# Antibody Fv designs against an Actinomycetes helix-turn-helix domain-containing protein

Target sequence: MKTRGAERAQERAVLKAAYESGASIRALAAAHGHSYGYVHDALTETGTQLRGRGGPNNRNPVPPSQG

Starting Fv, with VH and VL each numbered sequentially: VH: EVQLVQSGAEVKKPGSSVKVSCKASGGTFRNYDISWVRQAPGQGLEWMGVIFVRFGVTNYAQKFQGRVTITADESTSTAYMELSSLRSEDTAVYYCAREKPNSDYGGALLYWGQGTLVTVSS VL: NFMLTQPHSVSESPGKTVTISCTRSSGSIGKSDVQWYQQRPGSAPTTVIYDNNKRPSGVPDRFSGSIDSSSNSASLTISGLKTEDEADYYCQSTDLDTINDVFGGGTKLTVL

Co-folded model of the target and the binder:
Amino acid sequence: MKTRGAERAQERAVLKAAYESGASIRALAAAHGHSYGYVHDALTETGTQLRGRGGPNNRNPVPPSQG
Amino acid sequence: EVQLVQSGAEVKKPGSSVKVSCKASGGTFRNYDISWVRQAPGQGLEWMGVIFVRFGVTNYAQKFQGRVTITADESTSTAYMELSSLRSEDTAVYYCAREKPNSDYGGALLYWGQGTLVTVSS
Amino acid sequence: NFMLTQPHSVSESPGKTVTISCTRSSGSIGKSDVQWYQQRPGSAPTTVIYDNNKRPSGVPDRFSGSIDSSSNSASLTISGLKTEDEADYYCQSTDLDTINDVFGGGTKLTVL
């Protein structure tokens, strides 16, 4: 059995890779049984460059509503 | 260029089912999140559900849970919406719509199909 | 899911400014992005505002969107009204707890 830290790090790597391949945060949340906020935080905390709110110039993130 | 082309209009009897297709072109279909939205005559837009094509996972509005099935076929780049146990109040235009790429905080439905009229009459 | 409430209709004269409200019933309006769609009779909806305040290419800058946390609402503002702006307008957001999209009831804009 992997340690909790190793399992979490592996899951976050999977989320990051899928996001960078084009998956939406909503899709990842639905597919992995997590809240939207959990996935968002996992991506930001792993240094993932978020695509933002869409459009060429959207660099203005809204803070997650769920801590 | 993203395009969503839907199947043609249908006339159905109460109690039957309808299956509407939505063929996508442009982009990578696997990355599509495709919603289905209907509009009864003279009424507003009503969200029915979404398929996240990459994972084959669906979310349905509670009103349609048990009657709607949304599927996708990656080999033909086509999504489907099937509504069963049709009633006259299911008469509506049914739209497929794709979420805008880079939509991190919600589903901006930037790309819309042309709509499919389904008429349910006794 | 939360509900989004819009006025049923608004009207205003050409050249004037109209604001259409979209009020969220529970949870903060700022938790997810708000979109606005224009629908002319017989046509599919088209997006005029996405991500609260962004315009797709081709939408004139007289269309603008905003969020007001104190009233828990979003607004679509159309300045310099033209007769071609006469349409139905819908706001939409996502309930991030259920991952469902929610539409407002729609607003019929009449340009007199």

All structures and effects on binding described here are computed predictions, not measurements.

## CDR-H3 and CDR-L3

For the first candidate, VH N102F/VL I99L, the predicted change in binding from the start is an increase. In CDR-H3, VH Phe102 gives up a hydrogen bond to target Arg51 but lies against both Arg51 and Pro61. In CDR-L3, VL Leu99 adds a backbone hydrogen bond to target Arg26 and trades contact with Ala29 for Ala30 and Tyr36. The Fv also repositions, and neither swap can be credited alone. Both pass into the running best.

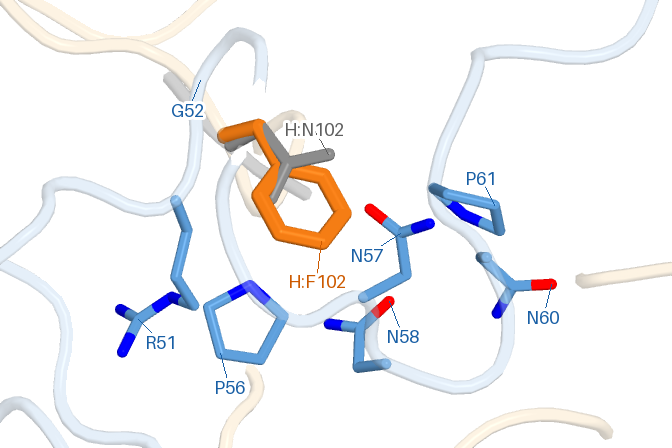
VH N102F near target Arg51 and Pro61, with the old binder laid onto the new pose, the old side chain gray, the new one orange and target residues blue. Dashes in these pictures mark polar contacts in a single prediction; the text follows the consensus of the predictions, so the two can differ.

The modeled complex suggests that VH F102D tightens binding relative to the running best. The aspartate stays against target Arg51 and loses Pro61, while VH Asn31 gains a hydrogen bond to the backbone of target Ser21. A negative charge plausibly suits the neighboring arginine, although no salt bridge appears. This swap is carried forward.

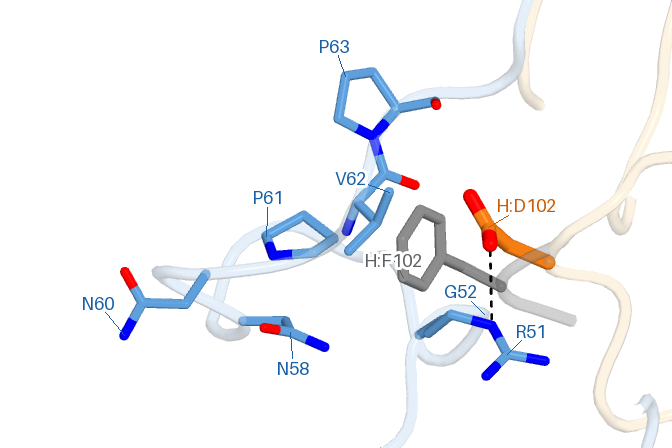
VH F102D beside target Arg51, Gly52 and Pro61.

VL L99Y is a predicted regression from the running best. The tyrosine keeps the backbone bond to target Arg26 and hydrogen-bonds to the backbone of His34, but loses leucine's packing against Arg26, Ala30 and Tyr36. The larger ring may not fit without displacing the Fv, and VL Leu99 stays.

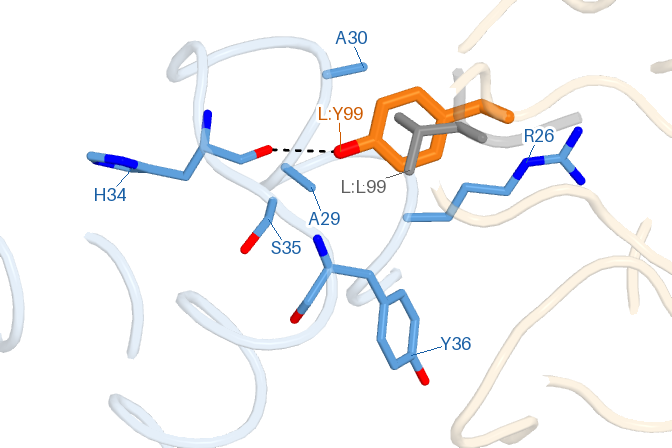
VL L99Y among target Arg26, Ala29, His34 and Tyr36.

## CDR-H2 and CDR-L3

Judged against the running best, the VH F55E/VL L96G candidate's predicted hold is neither firmer nor looser. VH Phe55 covers target Ala23, Ala27, Leu28 and Ala31, whereas glutamate keeps Ala23 and Ala27 and forms a salt bridge with Arg59. VL Gly96 replaces packing against target Tyr36 with a hydrogen bond between backbones. New polar contacts may offset lost nonpolar ones, and neither swap is kept.

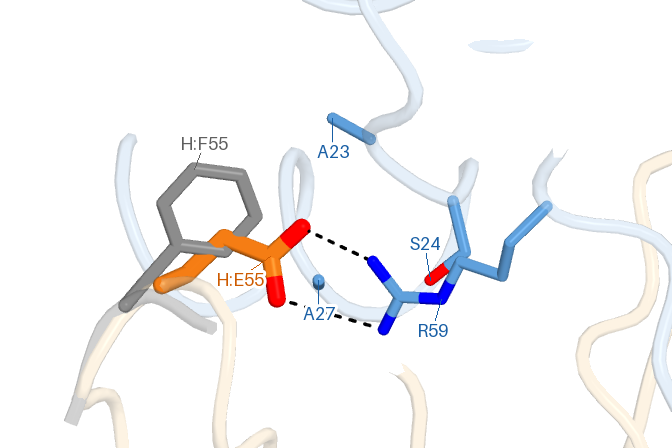
VH F55E near target Ala23, Ala27 and Arg59, with the old binder laid onto the new pose.

Candidate VL D101R has far lower predicted affinity than the running best. VL Asp101 forms a salt bridge with target Arg26, and the swap puts a positive charge beside that arginine instead. Repulsion probably drives the accompanying movement, in which VH Tyr105 loses its backbone bond to target Tyr36.

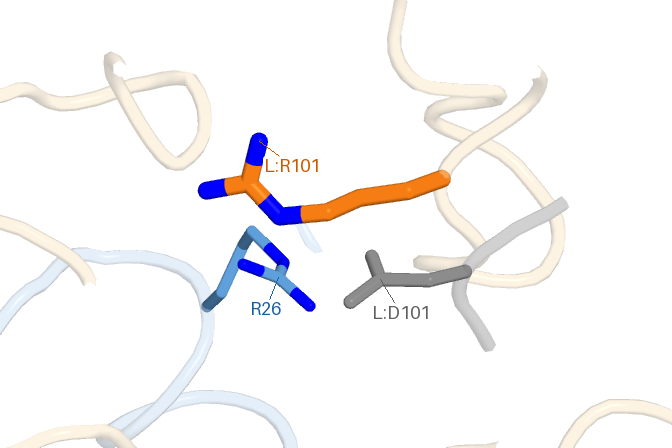
VL D101R next to target Arg26.

## CDR-H3 at target Tyr36

Basically, VH Y105F leaves predicted binding where the running best has it. VH Tyr105 rests against target Tyr36, His40 and Arg53, hydrogen-bonding to His40 and, through its backbone, to Tyr36. Phenylalanine only grazes target Tyr36, so those contacts seem to add little overall. The tyrosine stays.

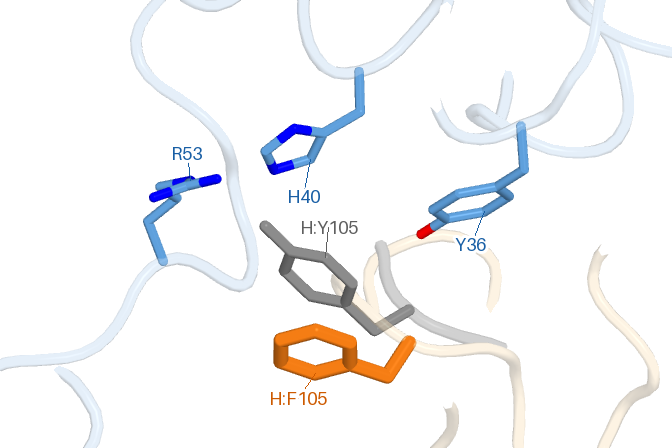
VH Y105F with target Tyr36, His40 and Arg53.

## Around the target helix bearing Arg26

For VH V50W/VL D101Q, the predicted change from the running best is a large decrease in binding. In CDR-H2, VH Trp50 presses against target Arg26 and Ala27, where valine hardly reaches Arg26. VL Gln101, being neutral, loses the salt bridge to that arginine. This loss is a likely cause, though the tryptophan's bulk may also contribute.

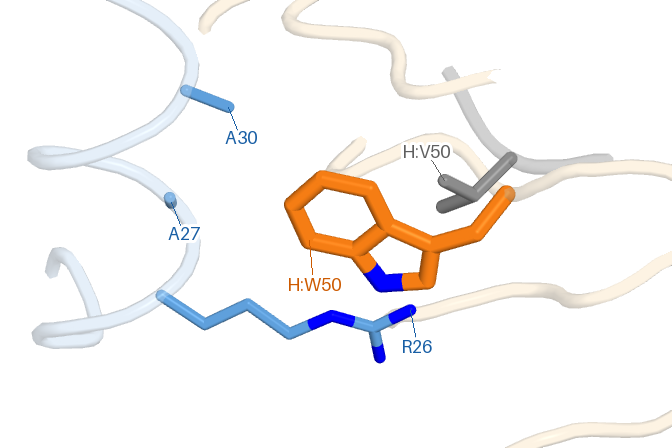
VH V50W beside target Arg26, Ala27 and Ala30.

The modeled complex suggests that VH D33L greatly loosens binding relative to the running best. This CDR-H1 position exchanges a hydrogen bond to target Ser24 for contact with Ala27, and VH Phe52 comes away from target Arg26 and Ala30. The Ser24 bond also disappears in VH F55E/VL L96G at no net cost, so disturbed packing may be the better explanation.

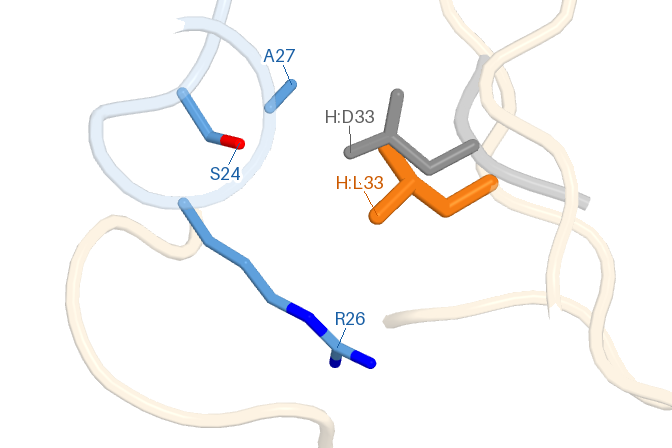
VH D33L near target Ser24, Arg26 and Ala27.

VL L99N registers no predicted change from the running best. Asparagine gives up leucine's contacts with target Ala29, Ala30 and Tyr36 but adds hydrogen bonds to the side chain and backbone of Arg26. The exchange appears even, and leucine is retained.

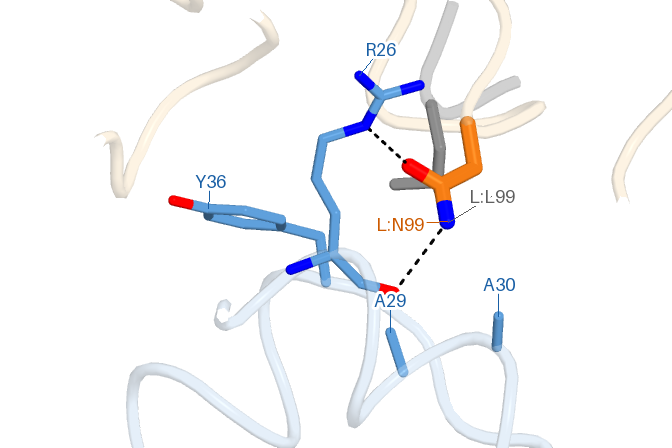
VL L99N among target Arg26, Ala29, Ala30 and Tyr36.

Judged against the running best, VH F52Y has a predicted hold that is about as firm. The CDR-H2 ring still lies across target Arg26, Ala27 and Ala30, now with a hydrogen bond to Arg26. The shared aromatic packing seems to matter more than the added bond, and the swap is not adopted.

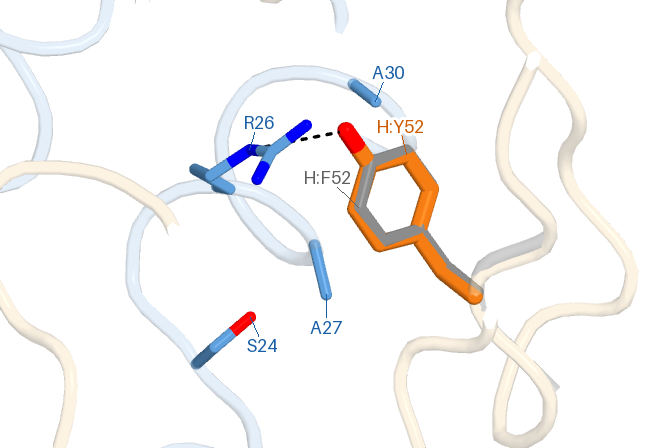
VH F52Y against target Arg26, Ala27 and Ala30.

Candidate VH G107N has a predicted affinity similar to that of the running best. The CDR-H3 glycine only brushes target Arg26, while asparagine leans on it and hydrogen-bonds to it. Meanwhile VH Tyr105 loses its packing against target Tyr36, and VL Lys54 leaves target Gly54. The rearrangement may cancel the gain, and glycine stays.

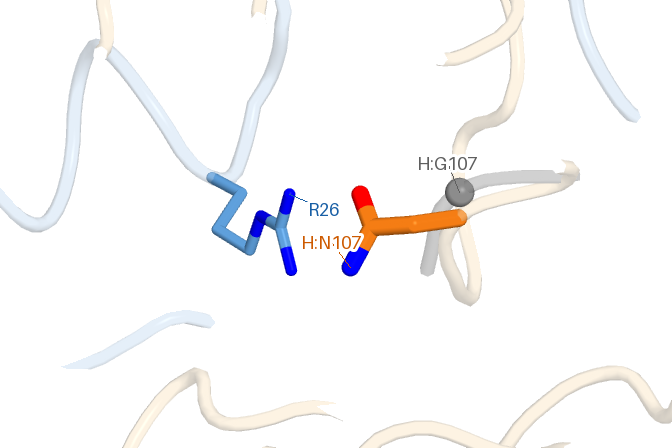
VH G107N next to target Arg26.

Basically, VH F55Q/VH L110N pushes predicted binding below the running best. VH Gln55 keeps target Ala27 and Ala31 but loses Ala23 and Leu28, without the salt bridge that glutamate makes here. VH Asn110 in CDR-H3 drops a faint contact with target Pro64. Thinner coverage of the nonpolar patch is a plausible cause, but the swaps cannot be separated.

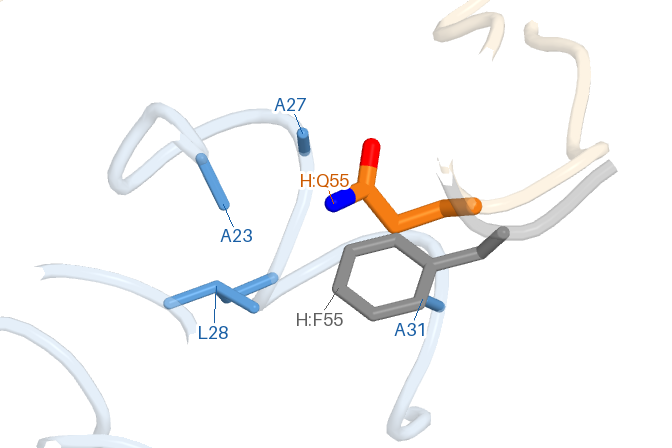
VH F55Q with target Ala23, Ala27, Leu28 and Ala31.

For VH F52M, the predicted change from the running best is a large decrease in binding. Methionine still meets target Arg26, Ala27 and Ala30, so its own contacts do not explain the result. Since tyrosine is tolerated here, a flat, rigid ring may brace the helix in a way that a flexible chain cannot.

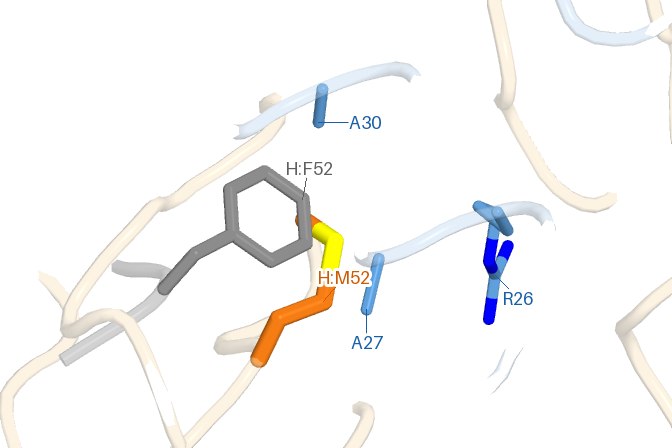
VH F52M against target Arg26, Ala27 and Ala30.

## CDR-H3 near target Tyr36 and the Arg51–Arg53 loop

The modeled complex suggests that VH Y105S leaves binding level with the running best. Serine keeps the backbone bond to target Tyr36 and sheds the ring's contacts with Tyr36, His40 and Arg53. The ring therefore looks dispensable, though the swap is not carried forward.

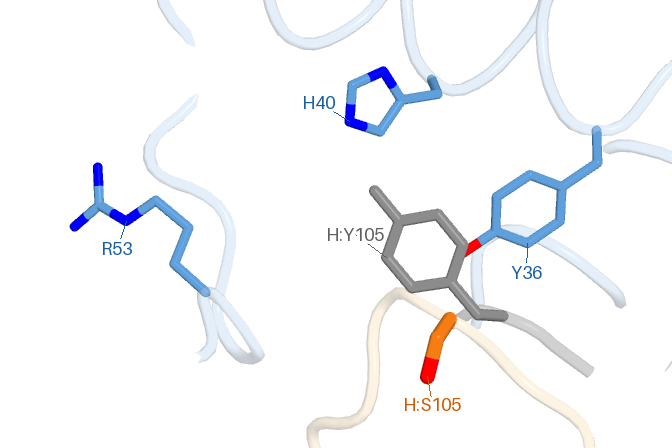
VH Y105S with target Tyr36, His40 and Arg53.

VH Y105E is a predicted improvement on the running best. Glutamate leaves target His40, stays against Tyr36 and forms a salt bridge with Arg53. As the Fv resettles, new backbone hydrogen bonds link VH Glu105 to target Arg26, VH Asp104 to target Ile25, and VH Asp102 and VH Ser103 to target Arg51. VH Asn31 and VH Asp33 lose their bonds to target Ser21 and Ser24. Because phenylalanine and serine make little difference here, the charge probably drives the gain. This candidate becomes the running best.

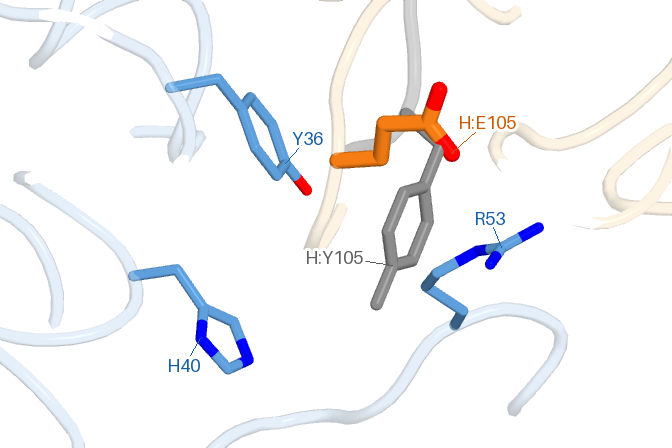
VH Y105E with target Tyr36, His40 and Arg53.

Judged against the running best, the VH S103F/VL D101N candidate's predicted hold is far looser. VH Phe103 loses the backbone bond to target Arg51 and only skims Ser24 and Gly52. VL Asn101 reduces the salt bridge with target Arg26 to a hydrogen bond. Either swap could be responsible, although every candidate lacking VL Asp101 fares much worse.

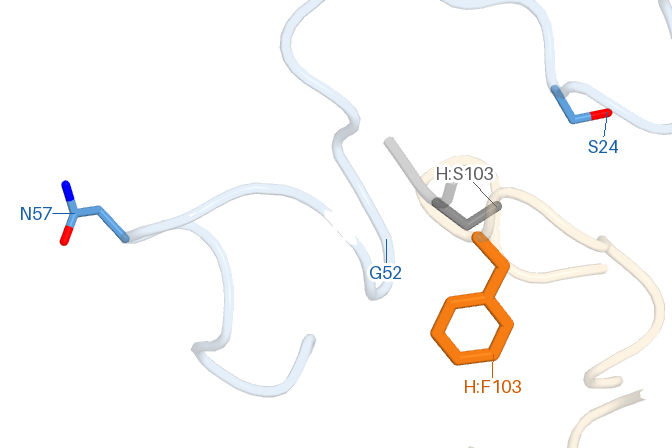
VH S103F near target Ser24, Gly52 and Asn57.

Candidate VH S103G has lower predicted affinity than the running best. The position's backbone bond to target Arg51 disappears, as does the one between VH Glu105 and target Arg26. A new salt bridge from VH Asp104 to target Arg51 apparently does not compensate. Glycine may leave the loop too flexible to keep its backbone aligned, and serine stays.

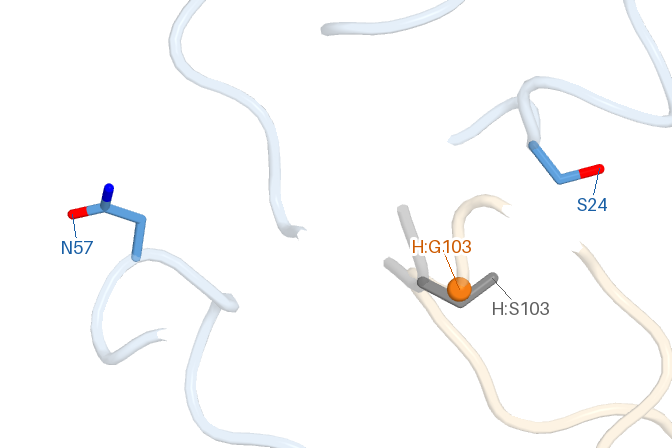
VH S103G near target Ser24 and Asn57.

## The whole interface

The best design overall carries VH N102D/VH Y105E/VL I99L relative to the start. It is predicted to bind far better than the starting Fv, and its interface is modeled with confidence.

Final Fv: VH: EVQLVQSGAEVKKPGSSVKVSCKASGGTFRNYDISWVRQAPGQGLEWMGVIFVRFGVTNYAQKFQGRVTITADESTSTAYMELSSLRSEDTAVYYCAREKPDSDEGGALLYWGQGTLVTVSS VL: NFMLTQPHSVSESPGKTVTISCTRSSGSIGKSDVQWYQQRPGSAPTTVIYDNNKRPSGVPDRFSGSIDSSSNSASLTISGLKTEDEADYYCQSTDLDTLNDVFGGGTKLTVL

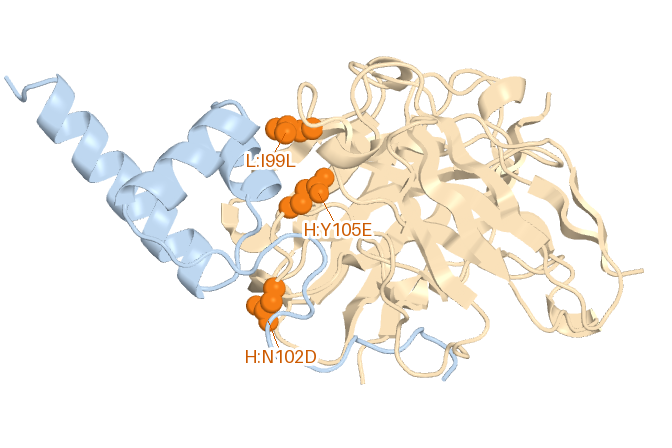
The final complex, with the target pale blue, the binder pale orange and the side chains that differ from the start as orange spheres.

The predictions favor acidic side chains facing the target's arginines. VL Asp101 and VH Glu99 pair with target Arg26, VH Glu105 and VL Asp33 pair with target Arg53, and VH Asp102 sits by target Arg51. They also favor serine at VH 103, where it joins VH Asp104 in a stretch of CDR-H3 that hydrogen-bonds to the target through its backbone.

Along the alanine-rich helix, the preference is for an aromatic ring at VH 52, with VH Phe55 and VH Val57 covering the adjacent nonpolar surface. Leucine or asparagine serves at VL 99.

The predictions argue most strongly against a positive charge at VL 101, and probably a neutral residue there too, as well as leucine at VH 33 and methionine at VH 52. Tyrosine at VL 99 and glycine at VH 103 carry smaller but clear predicted costs.